User: Which surface does this 63-residue minibinder cover on its target, a BadM/Rrf2 family transcriptional regulator from Frankia?

Target: MHLTQSTDLALRALMLTATREDRLTVRDLSKALDVPLTHMAKIVQRLQRLDLVVTVRGRTGGVLLAPGATQVTVGHIVRALEGTDEFVSCDGPPCPLRCACRLRPLLRRAQENFLVTLDEVTLAELTDEPAGELLRSLAPPVR

Starting binder: SSEEALRAYQRARIRRAYREASIYYNRLLRKAREEGDEEAYRRVLRSYRQQMARLDRKERRIQ

Predicted structure:
Amino acid sequence: MHLTQSTDLALRALMLTATREDRLTVRDLSKALDVPLTHMAKIVQRLQRLDLVVTVRGRTGGVLLAPGATQVTVGHIVRALEGTDEFVSCDGPPCPLRCACRLRPLLRRAQENFLVTLDEVTLAELTDEPAGELLRSLAPPVR
Amino acid sequence: SSEEALRAYQRARIRRAYREASIYYNRLLRKAREEGDEEAYRRVLRSYRQQMARLDRKERRIQ
Repeated sequence: MHLTQSTDLALRALMLTATREDRLTVRDLSKALDVPLTHMAKIVQRLQRLDLVVTVRGRTGGVLLAPGATQVTVGHIVRALEGTDEFVSCDGPPCPLRCACRLRPLLRRAQENFLVTLDEVTLAELTDEPAGELLRSLAPPVR
Repeated sequence: SSEEALRAYQRARIRRAYREASIYYNRLLRKAREEGDEEAYRRVLRSYRQQMARLDRKERRIQ
């Protein structure tokens, strides 16, 4: 299983936001992650709907982690962004093996093992040093 | 001693983690209840319990 590009970028945006005491704008995140501003805005809106970030309006506004969000596990975040749908559907033609398919339960088990592994790590732990220092260097210095 | 200082630091981090996780998950549980979304409530509660169990395991390892 691999993460969608959108999920990967959302996780990186959360990591950057978690390492900063100052507010990063959507534009700051767009520049730091080298993605178009409109794409980053959509990612931030989705993170806000999931209660992982809050946005503050105005000239000094920006993106902050929602209260307590640093202690959310990566598995929680991935499930929220990707959903829990199975990798493979046996309901579509032309799969003649529908009820006897050994592949579907194997892939479902692998998917769950992947997510369970991510349940052991919080956003805070992803940003522990030395990663925290590198993440802070990707956005403009605080002055 | 430096071992005592390390354990005290680790305990303080765990207490902070409990507080922050509680803030986040209780907010989501309240939202799910207000919206009448029973499946979301159960999903969030499962995640909350998993995180509490994880923190409990980490706390026991300090001692």

Reply: Its two helices cover a patch of loops and helices rich in acidic side chains. Binder Tyr24 lies against the loop around target Gly68, while binder Arg13, Lys31, Arg54, Arg57 and Lys58 form salt bridges. All structures and binding effects here are computed rather than measured.

User: Is the R27Y mutant worth pursuing for binding?

Reply: Yes, it is predicted to bind better, and it becomes the running best. In the first helix, binder Arg27 rests on target Pro67 and hydrogen-bonds to its backbone, whereas Tyr27 only grazes target Asp51. The benefit may be indirect, since binder Tyr24 gains a hydrogen bond to that aspartate's backbone.

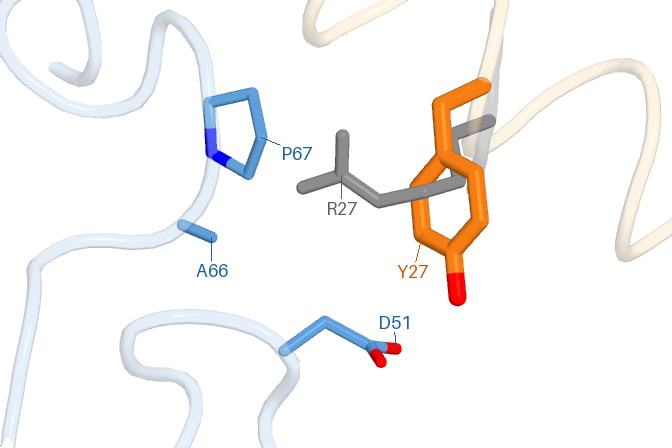
R27Y, with the old side chain gray, the new one orange, and target Asp51, Ala66 and Pro67 blue. In every panel, a dashed line is a polar contact in that particular model; the text goes by what most predictions agree on, which may be fewer bonds.

User: With E20D and R54L, would you call the result a stronger or weaker binder?

Reply: Stronger, by prediction, and both carry forward. The shorter binder Asp20 keeps touching target Gly68 but loses hydrogen bonds to target Thr70 and Gln71. In the second helix, Leu54 gives up a salt bridge to target Glu125 and a hydrogen bond to target Glu120's backbone. Binder Lys58 takes over that backbone bond, perhaps compensating.

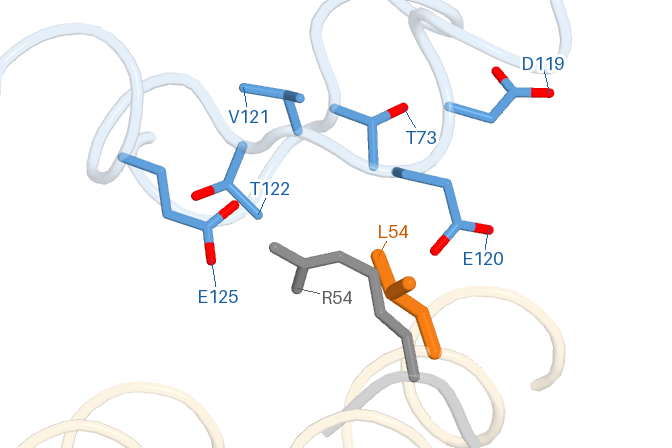
R54L near target Glu120 and Glu125.

User: Which direction does binding move with S2G, D20E and Y24F?

Reply: Downward in the model, so the running best stands. Binder position 2 makes no lasting contact, and Glu20 regains its bond to target Thr70. Binder Phe24 still lies on the loop but loses the hydrogen bond to target Asp51's backbone, making the missing hydroxyl a plausible cause.

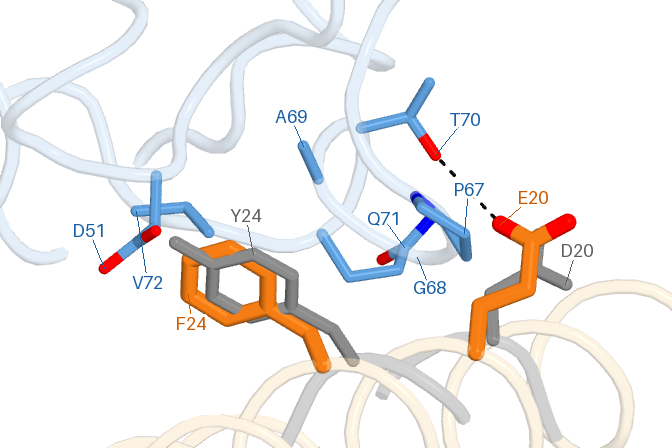
Y24F and D20E near target Asp51, Gly68 and Thr70.

User: Does binding get worse or better with L28Q and L54R?

Reply: Worse, the prediction says, and neither is kept. Binder Gln28 hydrogen-bonds to target Asp51 where leucine packed, and binder Arg54 recovers its original contacts. However, binder Tyr24 shifts its backbone bond from target Asp51 to Leu50. Extra polar contacts need not help, possibly because polar groups must shed water to make them.

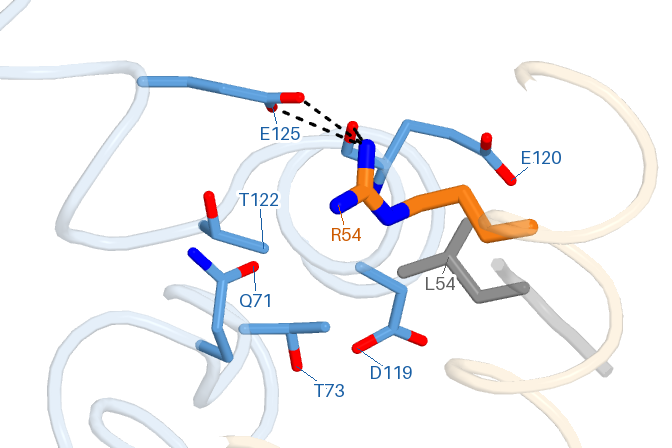
L54R near target Glu120 and Glu125.

User: Explain whether the R42Q, S47Y mutant gains or loses affinity against the running best.

Reply: Neither; predicted affinity is about the same, so the pair is left behind. Binder position 42 stays off the target. Binder Tyr47 packs against target His76, which serine hardly reaches, and binder Tyr25 gains packing and a hydrogen bond there, without net benefit.

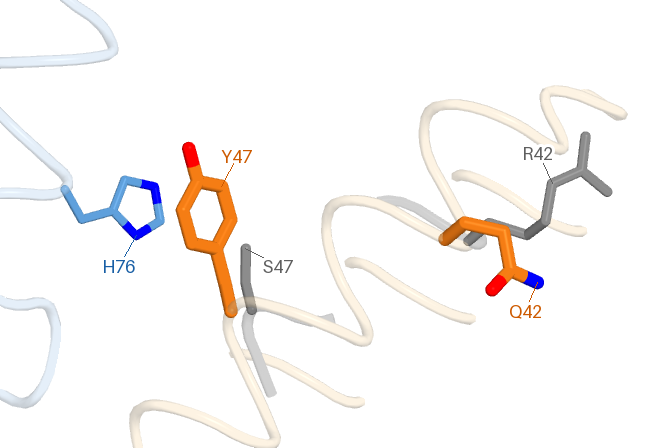
S47Y and R42Q with target His76.

User: Is the mutant with A17Y, Y24P and L55D worth pursuing?

Reply: No, its predicted binding is far worse, with no reliable placement on the target. In the running best, binder Ala17 and, faintly, Leu55 touch target Gln71. Proline removes binder Tyr24's ring and probably disturbs the helix, though any of the three replacements could contribute.

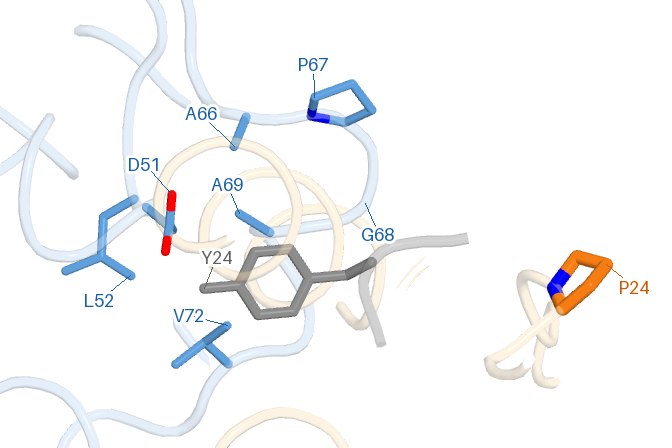
Y24P laid onto the earlier design's pose, near target Asp51, Gly68 and Val72.

User: Would R13Q, D20V and L54A make a stronger or weaker binder?

Reply: Much weaker, as modelled, so they are dropped. They alter the side chains meeting target Asp128, Gly68 and Glu120, respectively. Losing binder Arg13's charge may matter, but the bound arrangement is too uncertain to reveal new contacts.

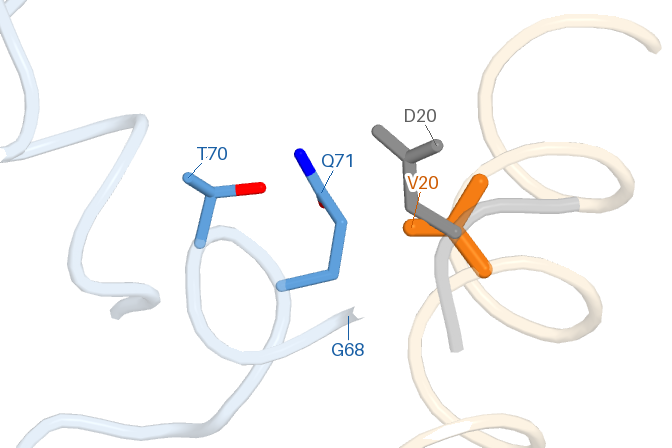
D20V near target Gly68, Thr70 and Gln71.

User: Which way does binding move with R13H alone?

Reply: Sharply downward in the prediction, so binder Arg13 stays. Its salt bridge to target Asp128 disappears, and histidine finds no stable partner, probably being too short and mostly uncharged.

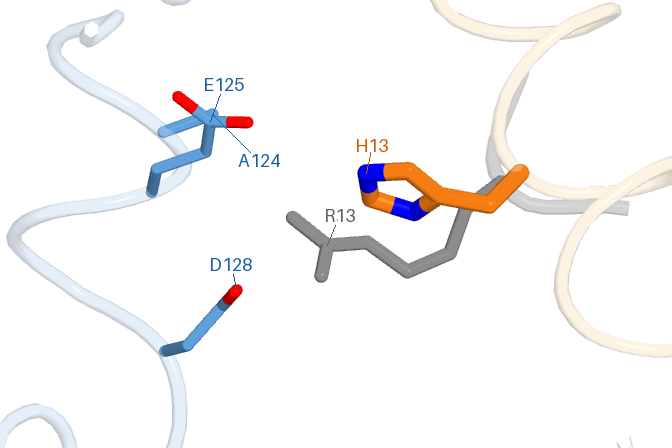
R13H near target Ala124, Glu125 and Asp128.

User: Can you tell me whether binding gets worse or better with V44A and S47Y?

Reply: Better, according to the model, and both enter the running best. Binder Tyr47 and Tyr25 engage target His76 just as they do alongside R42Q. Binder position 44 has no persistent target contact before or after, so the contacts don't explain why this pairing fares better.

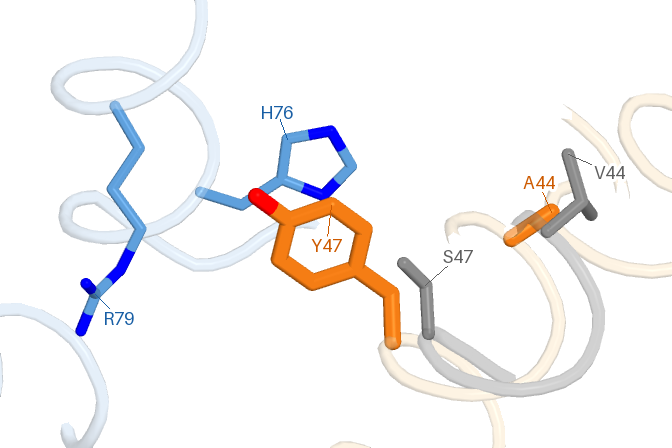
S47Y and V44A with target His76 and Arg79.

User: Does K58H gain or lose affinity?

Reply: It loses predicted affinity and is set aside. Binder Lys58 bonds to target Glu120's backbone and forms a salt bridge with target Glu125, which histidine merely brushes. This acidic corner seems to suit a long, positive side chain.

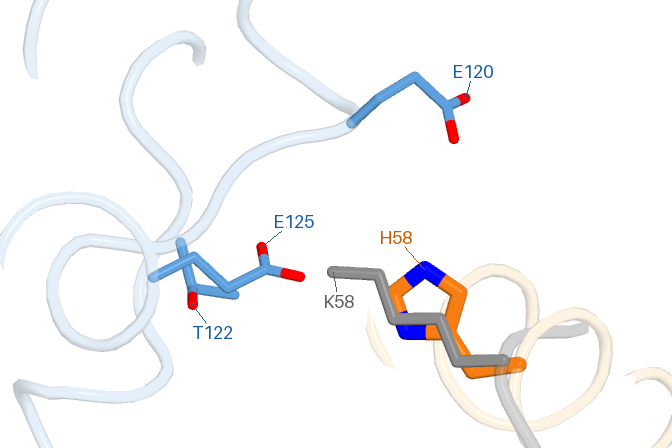
K58H near target Glu120, Thr122 and Glu125.

User: Is combining Y24F, Y47N and E59R worthwhile for binding?

Reply: No, computed binding is far worse. Binder Asn47 keeps contact with target His76 and adds a hydrogen bond, while binder position 59 remains unengaged. Binder Phe24 again loses the bond to target Asp51's backbone, which points to the hydroxyl without isolating it.

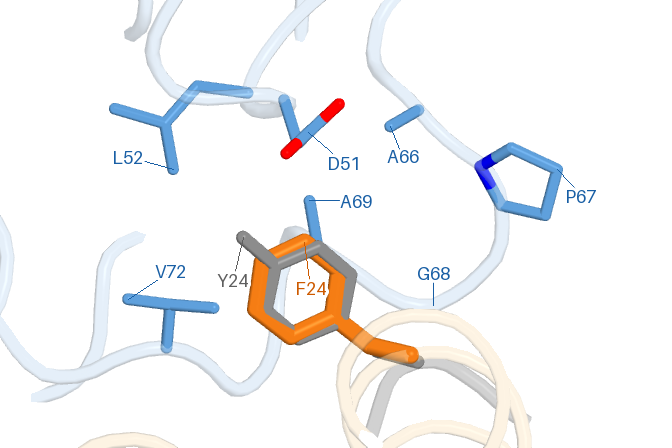
Y24F near target Asp51, Leu52 and Val72.

User: With L6R, Y9R and L54N, is the binder stronger or weaker?

Reply: Stronger in the prediction, making this the running best. Binder Asn54 trades leucine's packing against target Glu120 for a hydrogen bond to target Asp119's backbone. Binder Gln50 also bonds to that aspartate, while binder Arg57 loses its salt bridge. Positions 6 and 9 make no sustained contact, though their new positive charges could favor this acidic surface.

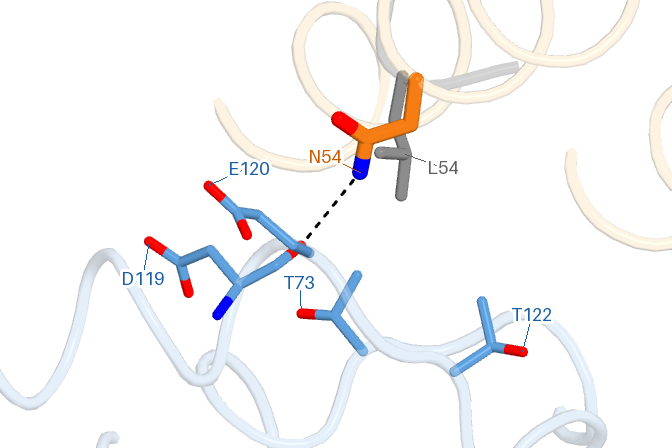
L54N near target Asp119 and Glu120.

User: Where does binding go with Y47D, Q50R and Q51S?

Reply: Upward, as computed, and all three carry forward. Binder Asp47 hydrogen-bonds to target His76 but lacks tyrosine's contact with target Arg79. Binder Ser51 loses glutamine's bonds to target Gln71. Binder Arg50 and Asn54 leave target Asp119, settling against target Arg79 and Glu120, respectively. With bonds lost and two positive charges brought close, the contacts don't readily explain the gain.

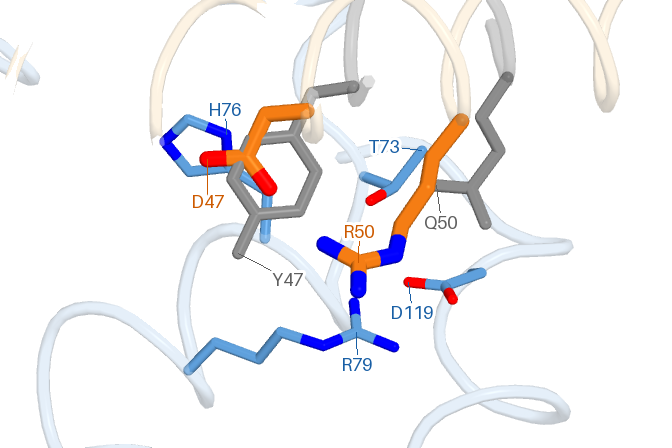
Q50R and Y47D near target His76, Arg79 and Asp119.

User: Is binding worse or better with Y24H, Y27F and K31D?

Reply: Far worse, by prediction, with no dependable pose, so none is kept. All three original binder residues touch target Asp51. Aspartate at binder position 31 would turn a salt bridge into likely repulsion, but its effect can't be separated from the ring changes.

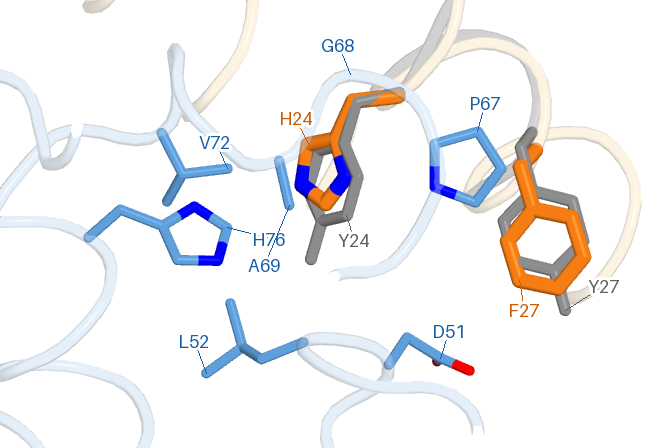
Y24H and Y27F laid onto the earlier design's pose, near target Asp51 and Gly68.

User: Explain whether Y27K gains or loses affinity.

Reply: It loses a great deal of predicted affinity, so binder Tyr27 stays. That ring now rests against target Asp51, and the lysine mutant cannot be placed with confidence. Since tyrosine also outperforms arginine here, the position seems to prefer a ring to a flexible positive side chain.

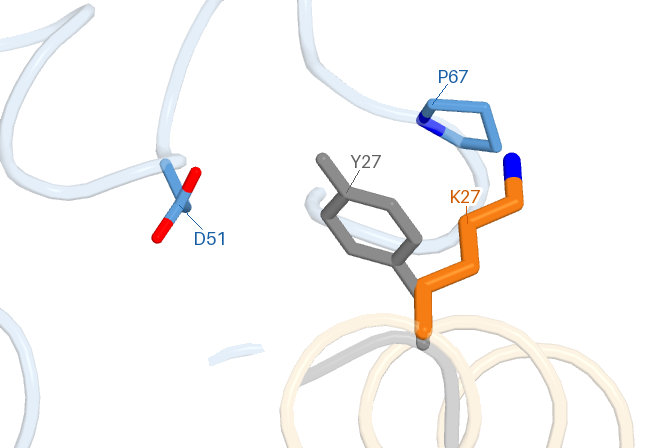
Y27K laid onto the earlier design's pose, near target Asp51 and Pro67.

User: Is the A21S, D47V, N54D mutant worth pursuing?

Reply: No, it is expected to bind far worse. Binder position 21 remains marginal, while binder Val47 and Tyr25 both lack the earlier hydrogen bonds to target His76. Binder Asp54 loses the packing against target Glu120 and skims target Asp119. Lost bonds and charge repulsion could both contribute.

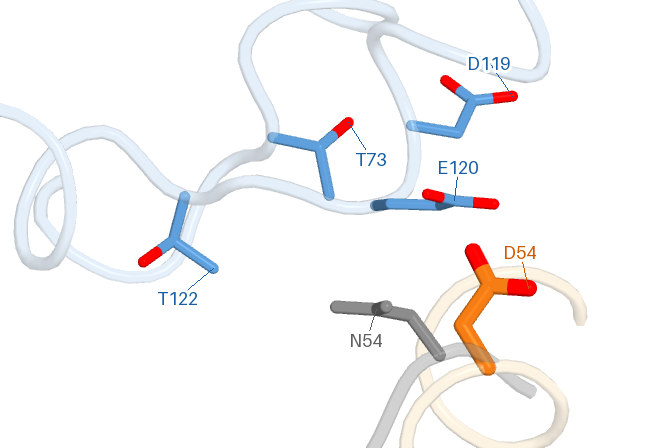
N54D near target Asp119 and Glu120.

User: Which design is best overall?

Reply: The one carrying L6R, Y9R, E20D, R27Y, V44A, S47D, Q50R, Q51S and R54N, which is predicted to bind far better than the start.

Final binder: SSEEARRARQRARIRRAYRDASIYYNYLLRKAREEGDEEAYRRALRDYRRSMANLDRKERRIQ

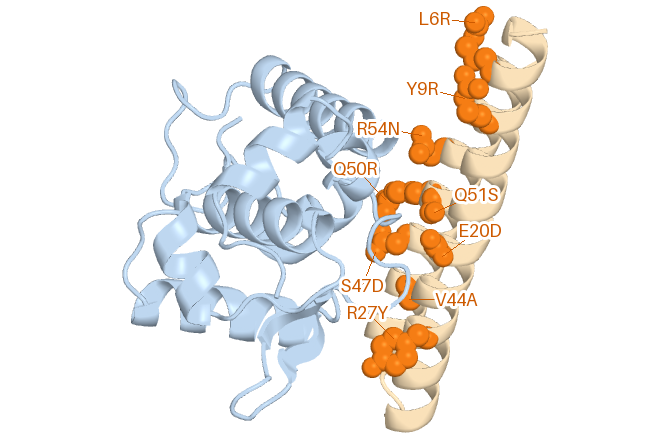
The final complex, with the target pale blue, the binder pale orange and side chains that differ from the start as orange spheres.

User: What does this target want from a binder?

Reply: The predictions favor long, positive side chains at binder positions 13 and 58, reaching target Asp128 and Glu125, and tyrosine at binder position 27, beside target Asp51. Single replacements support each of these.

Combined replacements suggest keeping binder Tyr24, with its ring on the loop and its bond to target Asp51's backbone, and binder Lys31 for its salt bridge. They also favor binder Tyr25 and Asp47 hydrogen-bonding to target His76, and a neutral asparagine at binder position 54.

The predictions argue against histidine at binder positions 13 or 58 and lysine at 27. Less directly, they discourage replacing binder Tyr24 or putting negative charge at binder positions 31 and 54, which face the target's own acidic residues.